Designing a nanobody against a Rhodobacterales CBS domain-containing protein

A helical glutamine sits at the centre of this site on a CBS domain-containing protein from Rhodobacterales, and the starting nanobody surrounds it with hydrogen bonds from CDR1 and CDR2. The binding verdicts below rest on predicted structures, so both are computed, not measured.

Target sequence: MRDVHQIMQSDVTIITPDTTAQAVAALMQARNIGFVPVCENRRPVGVVTDRDIVLRLMCRTGLGADMSVGQIMSEPVITCRADDSISHGAGIMGDYQIRRLIVCDDDGQIVGILSLGDIARDVCEKTAGETLGEIVEFR

Starting nanobody: QVQLVESGGGLVQAGGSLRLSCAASGFTFSTRSMYWYRQAPGKEREWVAAISGYRDRAEYADSVKGRFTISRDNAKNTVYLQMNSLKPEDTAVYYCYVFGRGDYWGQGTQVTVSA

Computed backbone of the complex, before any changes:
Amino acid sequence: MRDVHQIMQSDVTIITPDTTAQAVAALMQARNIGFVPVCENRRPVGVVTDRDIVLRLMCRTGLGADMSVGQIMSEPVITCRADDSISHGAGIMGDYQIRRLIVCDDDGQIVGILSLGDIARDVCEKTAGETLGEIVEFR
Amino acid sequence: QVQLVESGGGLVQAGGSLRLSCAASGFTFSTRSMYWYRQAPGKEREWVAAISGYRDRAEYADSVKGRFTISRDNAKNTVYLQMNSLKPEDTAVYYCYVFGRGDYWGQGTQVTVSA
Repeated sequence: MRDVHQIMQSDVTIITPDTTAQAVAALMQARNIGFVPVCENRRPVGVVTDRDIVLRLMCRTGLGADMSVGQIMSEPVITCRADDSISHGAGIMGDYQIRRLIVCDDDGQIVGILSLGDIARDVCEKTAGETLGEIVEFR
Repeated sequence: QVQLVESGGGLVQAGGSLRLSCAASGFTFSTRSMYWYRQAPGKEREWVAAISGYRDRAEYADSVKGRFTISRDNAKNTVYLQMNSLKPEDTAVYYCYVFGRGDYWGQGTQVTVSA
């Protein structure tokens, strides 16, 4: 049975709470990503998405692009362990109705991101027949 | 149910000081950024100050930087705005705000600064 670390994205772009919204948006564009963990000393303290920037900053009159992500990030951070089973990770996503988990090692430091897409690709690879399989739909 | 209740507004002479309070309930206060906005008659609502849940980091609009101080007391679920060196241009209704699953605004408190 596969563990989370075997299917997760391990090349993780992270930022600090002091990073500006402008810098995060530029990073999202440059790396073609929409979900960025916010960390202090490699420990996750929040997450920020492109949707957060749109809804929490761009749609608010008077907030500038120099606002720190610590003001707009989401807390608490929902995590799993790198050696958790994939089904445990999927369970957490279902319980919290989220599509991404921050993956941590035993010391609580970020080592990756597990997405619903990562899980869906693993399920499809294991299934020999054509299965529309129930891909967990958030929303 | 999220509730934000502002208080502390009033009439003050230019150069004076005023302290606004916003009592919050219905959510986990200590992890949420809290905001002050204001709206003068005939103008758009504008951001004044923000304070993060993480490490209580304060940020300010340029127009109030150095004169206003935002703070929070997590034991009382209350955010404050200390307004010093008030100017007539600071006259507005001041609103407490938090985002979450939706936008939540207080009822507002009127601040009037006379020349």

Residues are numbered sequentially along each chain, not by an antibody scheme; the glutamine is the target's Gln71. Each round changes the template, the best binder so far, and is compared with it.

1. After Thr31Ala/Ala50Arg/Ser52Thr, does the binder hold the target more or less avidly? Result: Far less avidly, the prediction suggests. In the template, CDR1's Thr31 grazes target Glu75, while in CDR2 Ala50 brushes target Gln71 and Ser52 hydrogen-bonds to it through the backbone. The variant has no reliable pose. Larger side chains may crowd the glutamine, but no change is isolated.

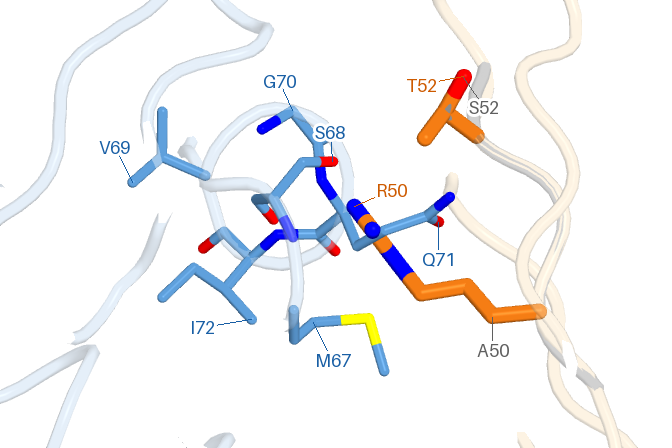
Ala50Arg and Ser52Thr overlaid on the template's pose near target Gln71, with old side chains gray, new ones orange and target residues blue. Throughout, dashed lines are the polar contacts of just the one model drawn; the discussion ignores those that don't recur across predictions.

2. Is there any binding benefit from Ser52Ala/Gly53Ser in CDR2? Result: None; the pair is a predicted liability. Ala52 keeps the backbone bond and packs against target Gln71, and Ser53 adds a hydrogen bond to target Glu75. However, binder Ser33 loses a bond to Gln71, and binder Phe99 shifts from target Ile72 toward Leu55 and Arg60. These disturbances may outweigh the gains.

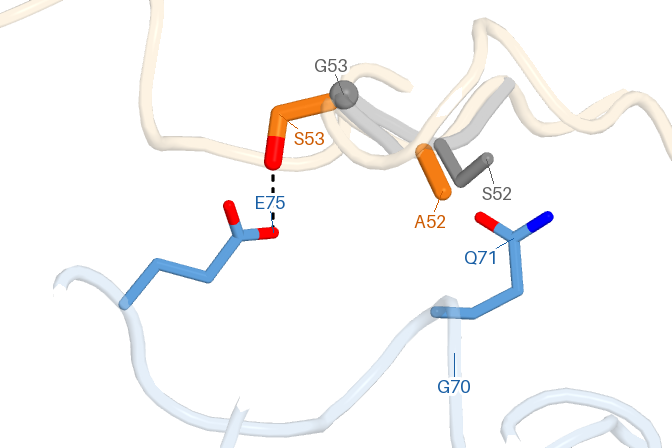
Ser52Ala and Gly53Ser with target Gly70, Gln71 and Glu75.

3. What does Ile51His/Tyr54Val/Asp103Gly do to the strength of the complex? Result: It greatly weakens the modelled complex. CDR2's Ile51 only skims target Gln71, but Tyr54 lies against target Pro17, Glu40, Val45 and Met73, and CDR3's Asp103 forms a salt bridge with target Arg60. Valine offers less surface and glycine no charge, though any of the changes could explain why no dependable pose emerges.

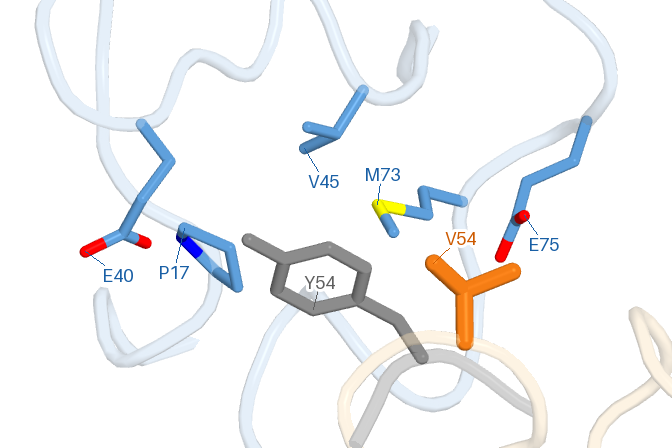
Tyr54Val overlaid on the template's pose near target Pro17, Glu40, Val45 and Met73.

4. Does Tyr54Asp/Phe99Thr give the target a stronger partner than the template? Result: No, a much weaker one is predicted, with no convincing pose. Aspartate would put a negative charge on the target's largely nonpolar patch, beside Glu40. In CDR3, threonine replaces a ring that rests on target Arg56 and Ile72. Either loss of aromatic packing could matter.

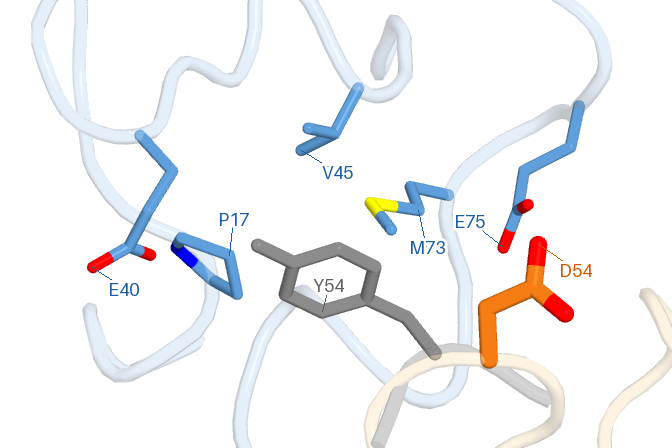
Tyr54Asp overlaid on the template's pose near target Pro17, Glu40, Val45 and Met73.

5. Is the Ile51His variant worth synthesizing for tighter binding? Result: No, it is expected to bind far worse. Ile51's marginal contact with target Gln71 does not explain why the variant finds no reliable pose. This position usually faces a nanobody's core, so a polar ring may unsettle CDR2. This change alone could account for round 3.

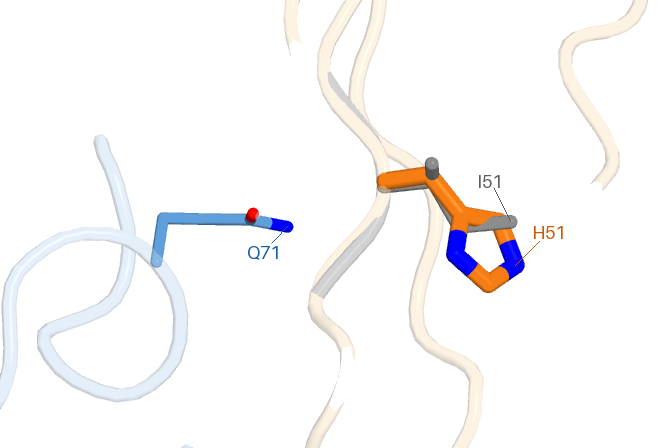
Ile51His overlaid on the template's pose beside target Gln71.

6. Does Arg57Glu/Tyr97Asp favour or disfavour binding? Result: It strongly disfavours predicted binding. CDR2's Arg57 forms a salt bridge with target Asp18 and a backbone hydrogen bond with target Gln71, while CDR3's Tyr97 leans on target Arg60. No trustworthy pose remains. Repulsion between Glu57 and Asp18 is plausible, although the effects cannot be separated.

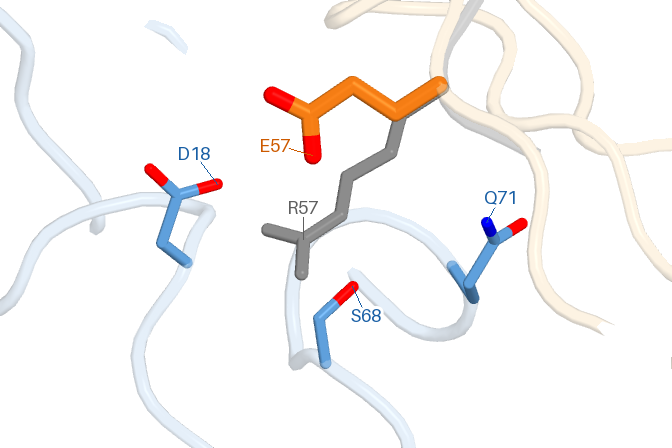
Arg57Glu overlaid on the template's pose near target Asp18, Ser68 and Gln71.

7. After Ser52Tyr, is the target bound more or less avidly? Result: Much less avidly, according to the model, which cannot place the binder with confidence. The backbone of binder residue 52 comes close enough to hydrogen-bond to target Gln71. That probably leaves room for serine or alanine but not a ring.

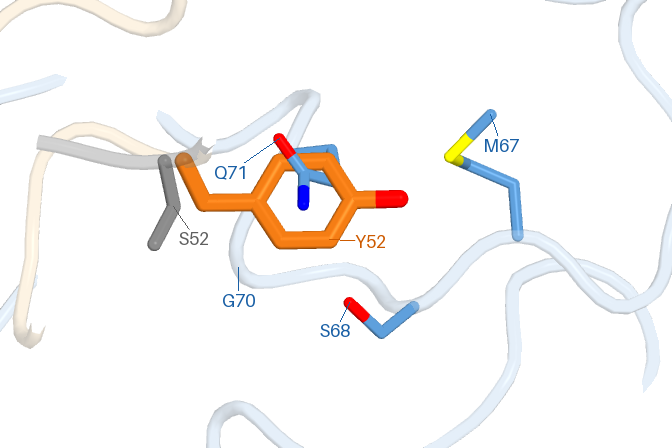
Ser52Tyr overlaid on the template's pose near target Met67, Ser68, Gly70 and Gln71.

8. Does Ile51Tyr/Arg55His/Phe99Leu bring any binding benefit? Result: No, it is a severe liability in the prediction, leaving no credible pose. Histidine, mostly neutral, is a poor substitute in the salt bridge from CDR2's Arg55 to target Glu40. Leucine offers target Arg56 no flat ring, and the sensitive Ile51 is replaced too, so the cause is unresolved.

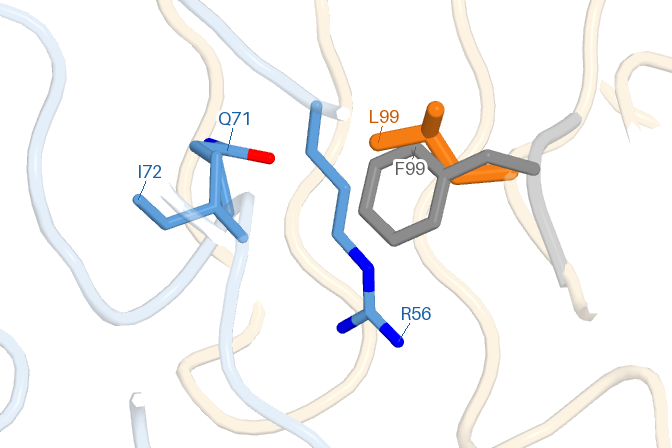
Phe99Leu overlaid on the template's pose near target Arg56, Gln71 and Ile72.

9. How does Ile51Tyr/Arg55Phe affect the strength of the complex? Result: It is predicted to weaken it sharply. Binder Phe99 is intact this time, yet the pose is again uncertain. Phenylalanine at 55 cannot pair with target Glu40, and tyrosine at 51 may distort CDR2; either could suffice.

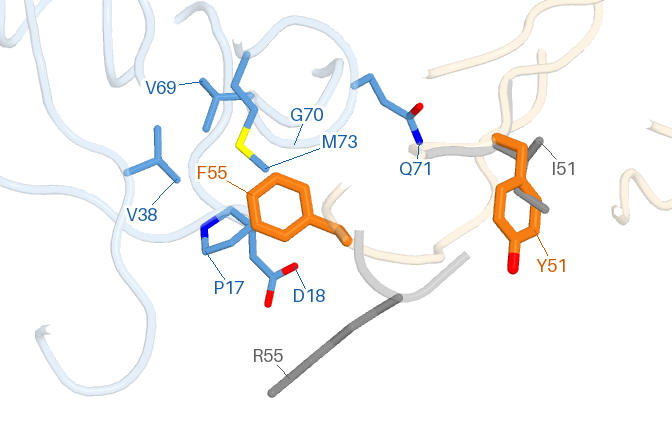
Arg55Phe and Ile51Tyr overlaid on the template's pose near target Pro17, Asp18, Gln71 and Met73.

10. Would Arg57Tyr make a stronger partner for the target? Result: No, a far weaker one by computation, without a dependable pose. Tyrosine could still make the backbone bond to target Gln71, but not the salt bridge to target Asp18. Together with round 6, this suggests that binder position 57 needs a long, positive side chain.

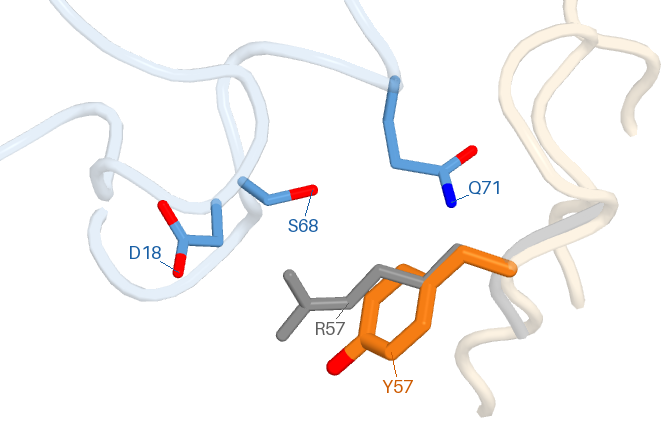
Arg57Tyr with target Asp18, Ser68 and Gln71.

11. If tighter binding is the goal, is Ile51Asn/Tyr97Leu worth making? Result: No, its predicted binding is much worse. Leucine removes the ring lying against target Arg60, and asparagine puts a polar group at the probably buried binder position 51. With no reliable pose, neither can be singled out, though round 5 casts suspicion on the asparagine.

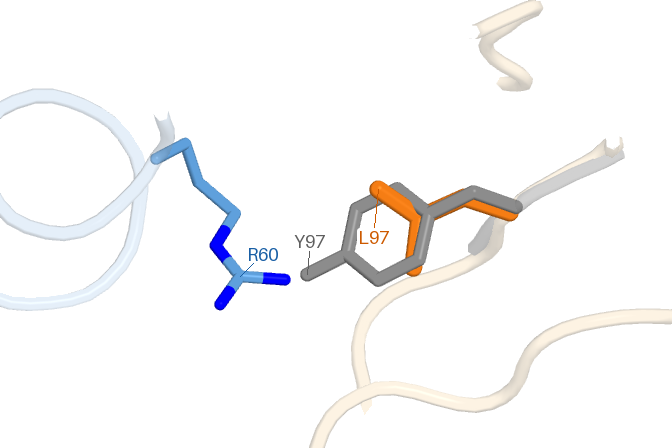
Tyr97Leu overlaid on the template's pose beside target Arg60.

12. Does Phe99Trp work for or against binding? Result: It favours binding in the model, and the variant becomes the template. Phenylalanine packs against target Arg56 and Ile72, whereas tryptophan keeps only Arg56, so the contacts alone do not explain the gain. The broader, electron-rich indole may make a better surface for an arginine.

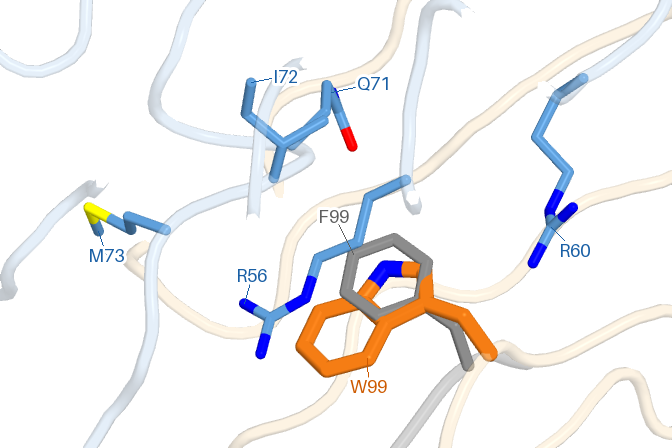
Phe99Trp with target Arg56, Arg60, Gln71 and Ile72.

13. With Tyr35Phe/Ser52Ala/Trp99Phe, does the binder grip more or less avidly? Result: Less avidly, the model suggests. In CDR1, Phe35 still touches target Leu63 but lacks the hydroxyl that bonds to the target's Gln71 backbone. Ala52 retains its own backbone bond, and Phe99 regains target Ile72. Undoing round 12 is a likely cost, though it is not isolated here.

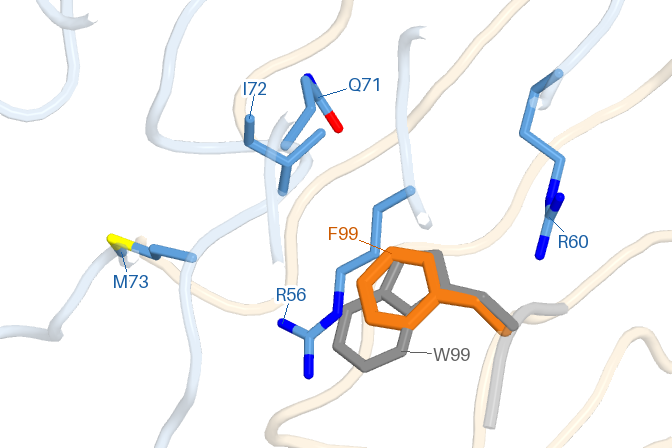
Trp99Phe with target Arg56, Arg60, Gln71 and Ile72.

14. Is any binding benefit gained from Thr31Tyr/Ser52Ala/Gly53Ser? Result: Yes, a predicted benefit, and all three changes enter the template. Tyr31 extends threonine's contact with target Glu75 to Pro76, whose ring suits an aromatic partner. Ala52 packs against target Gln71 and Ser53 hydrogen-bonds to Glu75, while binder Tyr54 gives up bonds to target Glu40 and Glu75. The same CDR2 pair fared worse in round 2, so Tyr31, the Trp99 background or both may make the difference.

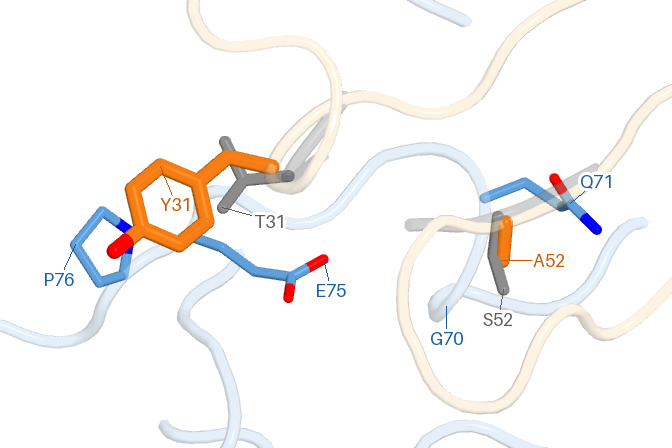
Ser52Ala and Thr31Tyr with target Gln71, Glu75 and Pro76.

15. What does Tyr31Ser/Tyr35His do to the complex? Result: It weakens the predicted complex greatly. Ser31 touches target Glu75 but no longer reaches Pro76. His35 loses the hydrogen bond to the target's Gln71 backbone and only grazes target Leu63. Binder Arg55 recovers its salt bridge with target Glu40, which apparently cannot offset two smaller, more polar CDR1 side chains.

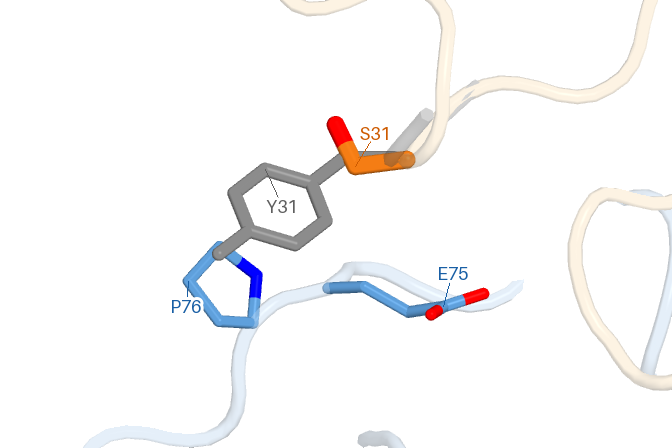
Tyr31Ser with target Glu75 and Pro76.

16. Does Tyr35Phe/Tyr97Ser offer the target a stronger partner? Result: Yes, a stronger one is predicted, and it becomes the template. Phe35 gives up the bond to the target's Gln71 backbone and packs against target Arg60 and Leu63. Ser97 hydrogen-bonds to Arg60 where tyrosine packs against it. Shrinking residue 97 may let the arginine settle against Phe35, which could explain why Phe35 fares differently than in round 13, but the credit belongs to the pair.

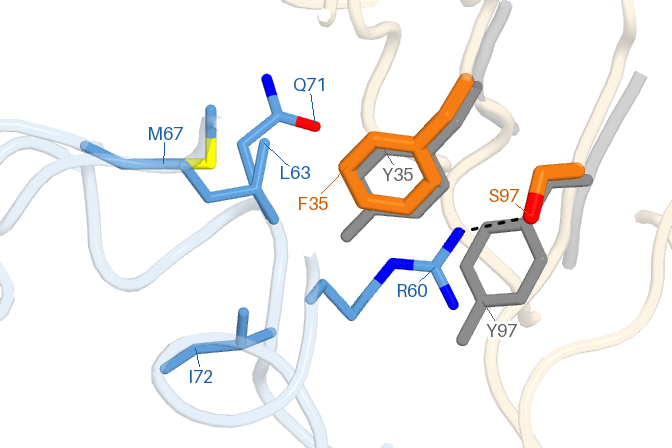
Tyr35Phe and Tyr97Ser with target Arg60, Leu63 and Gln71.

17. Is Glu59Ser/Asp103Gln worth synthesizing in pursuit of tighter binding? Result: No, it is expected to bind much worse and has no convincing pose. CDR2's Glu59 hydrogen-bonds to target Gln71 and to both backbone and side chain of target Ser68, a span serine is probably too short for. Neutral glutamine cannot reproduce the salt bridge from Asp103 to target Arg60. Either loss may be responsible.

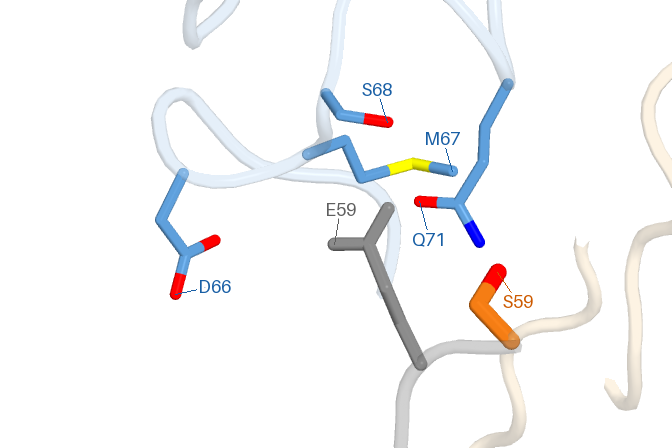
Glu59Ser overlaid on the template's pose near target Ser68 and Gln71.

The best design is that of round 16, carrying Thr31Tyr/Tyr35Phe/Ser52Ala/Gly53Ser/Tyr97Ser/Phe99Trp. Its modelled interface is confident, and its predicted binding is far better than the start's.

Final nanobody: QVQLVESGGGLVQAGGSLRLSCAASGFTFSYRSMFWYRQAPGKEREWVAAIASYRDRAEYADSVKGRFTISRDNAKNTVYLQMNSLKPEDTAVYYCSVWGRGDYWGQGTQVTVSA

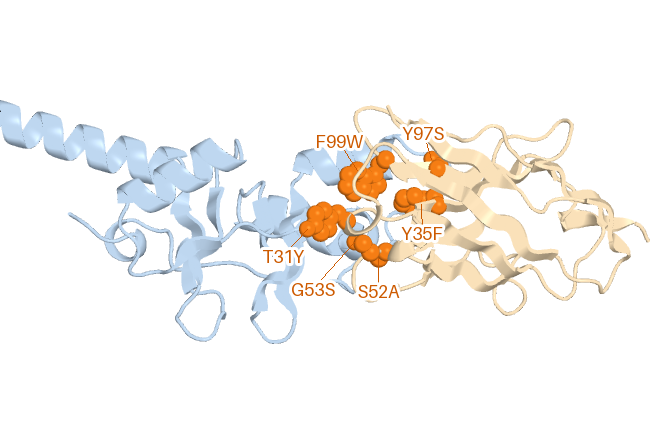
The whole final complex, with the target pale blue, the binder pale orange and side chains that differ from the start as orange spheres.

The predictions favour a binder that encloses target Gln71, using hydrogen bonds from Ser33, Glu59 and Trp99 and from the backbones of residues 52 and 57. They favour opposite charges at the flanks: binder Arg57 for target Asp18, and binder Asp103 for target Arg60, which Ser97 and Phe35 also hold. Binder aromatics supply the packing, with Trp99 on Arg56, Tyr31 on Glu75 and Pro76, Tyr54 on Pro17, Val45 and Met73, and framework Tyr37 and Trp47 along the target loop from Thr61 to Met67. A small polar residue at 53 can reach target Glu75.

The clearest things to avoid, each seen in a single change, are bulk at binder position 52, loss of Arg57 and histidine in place of Ile51. Shrinking the aromatics at 31, 35, 54 or 99, or removing the acids at 59 and 103, also looks unfavourable, though the predictions show this only in combination with other changes.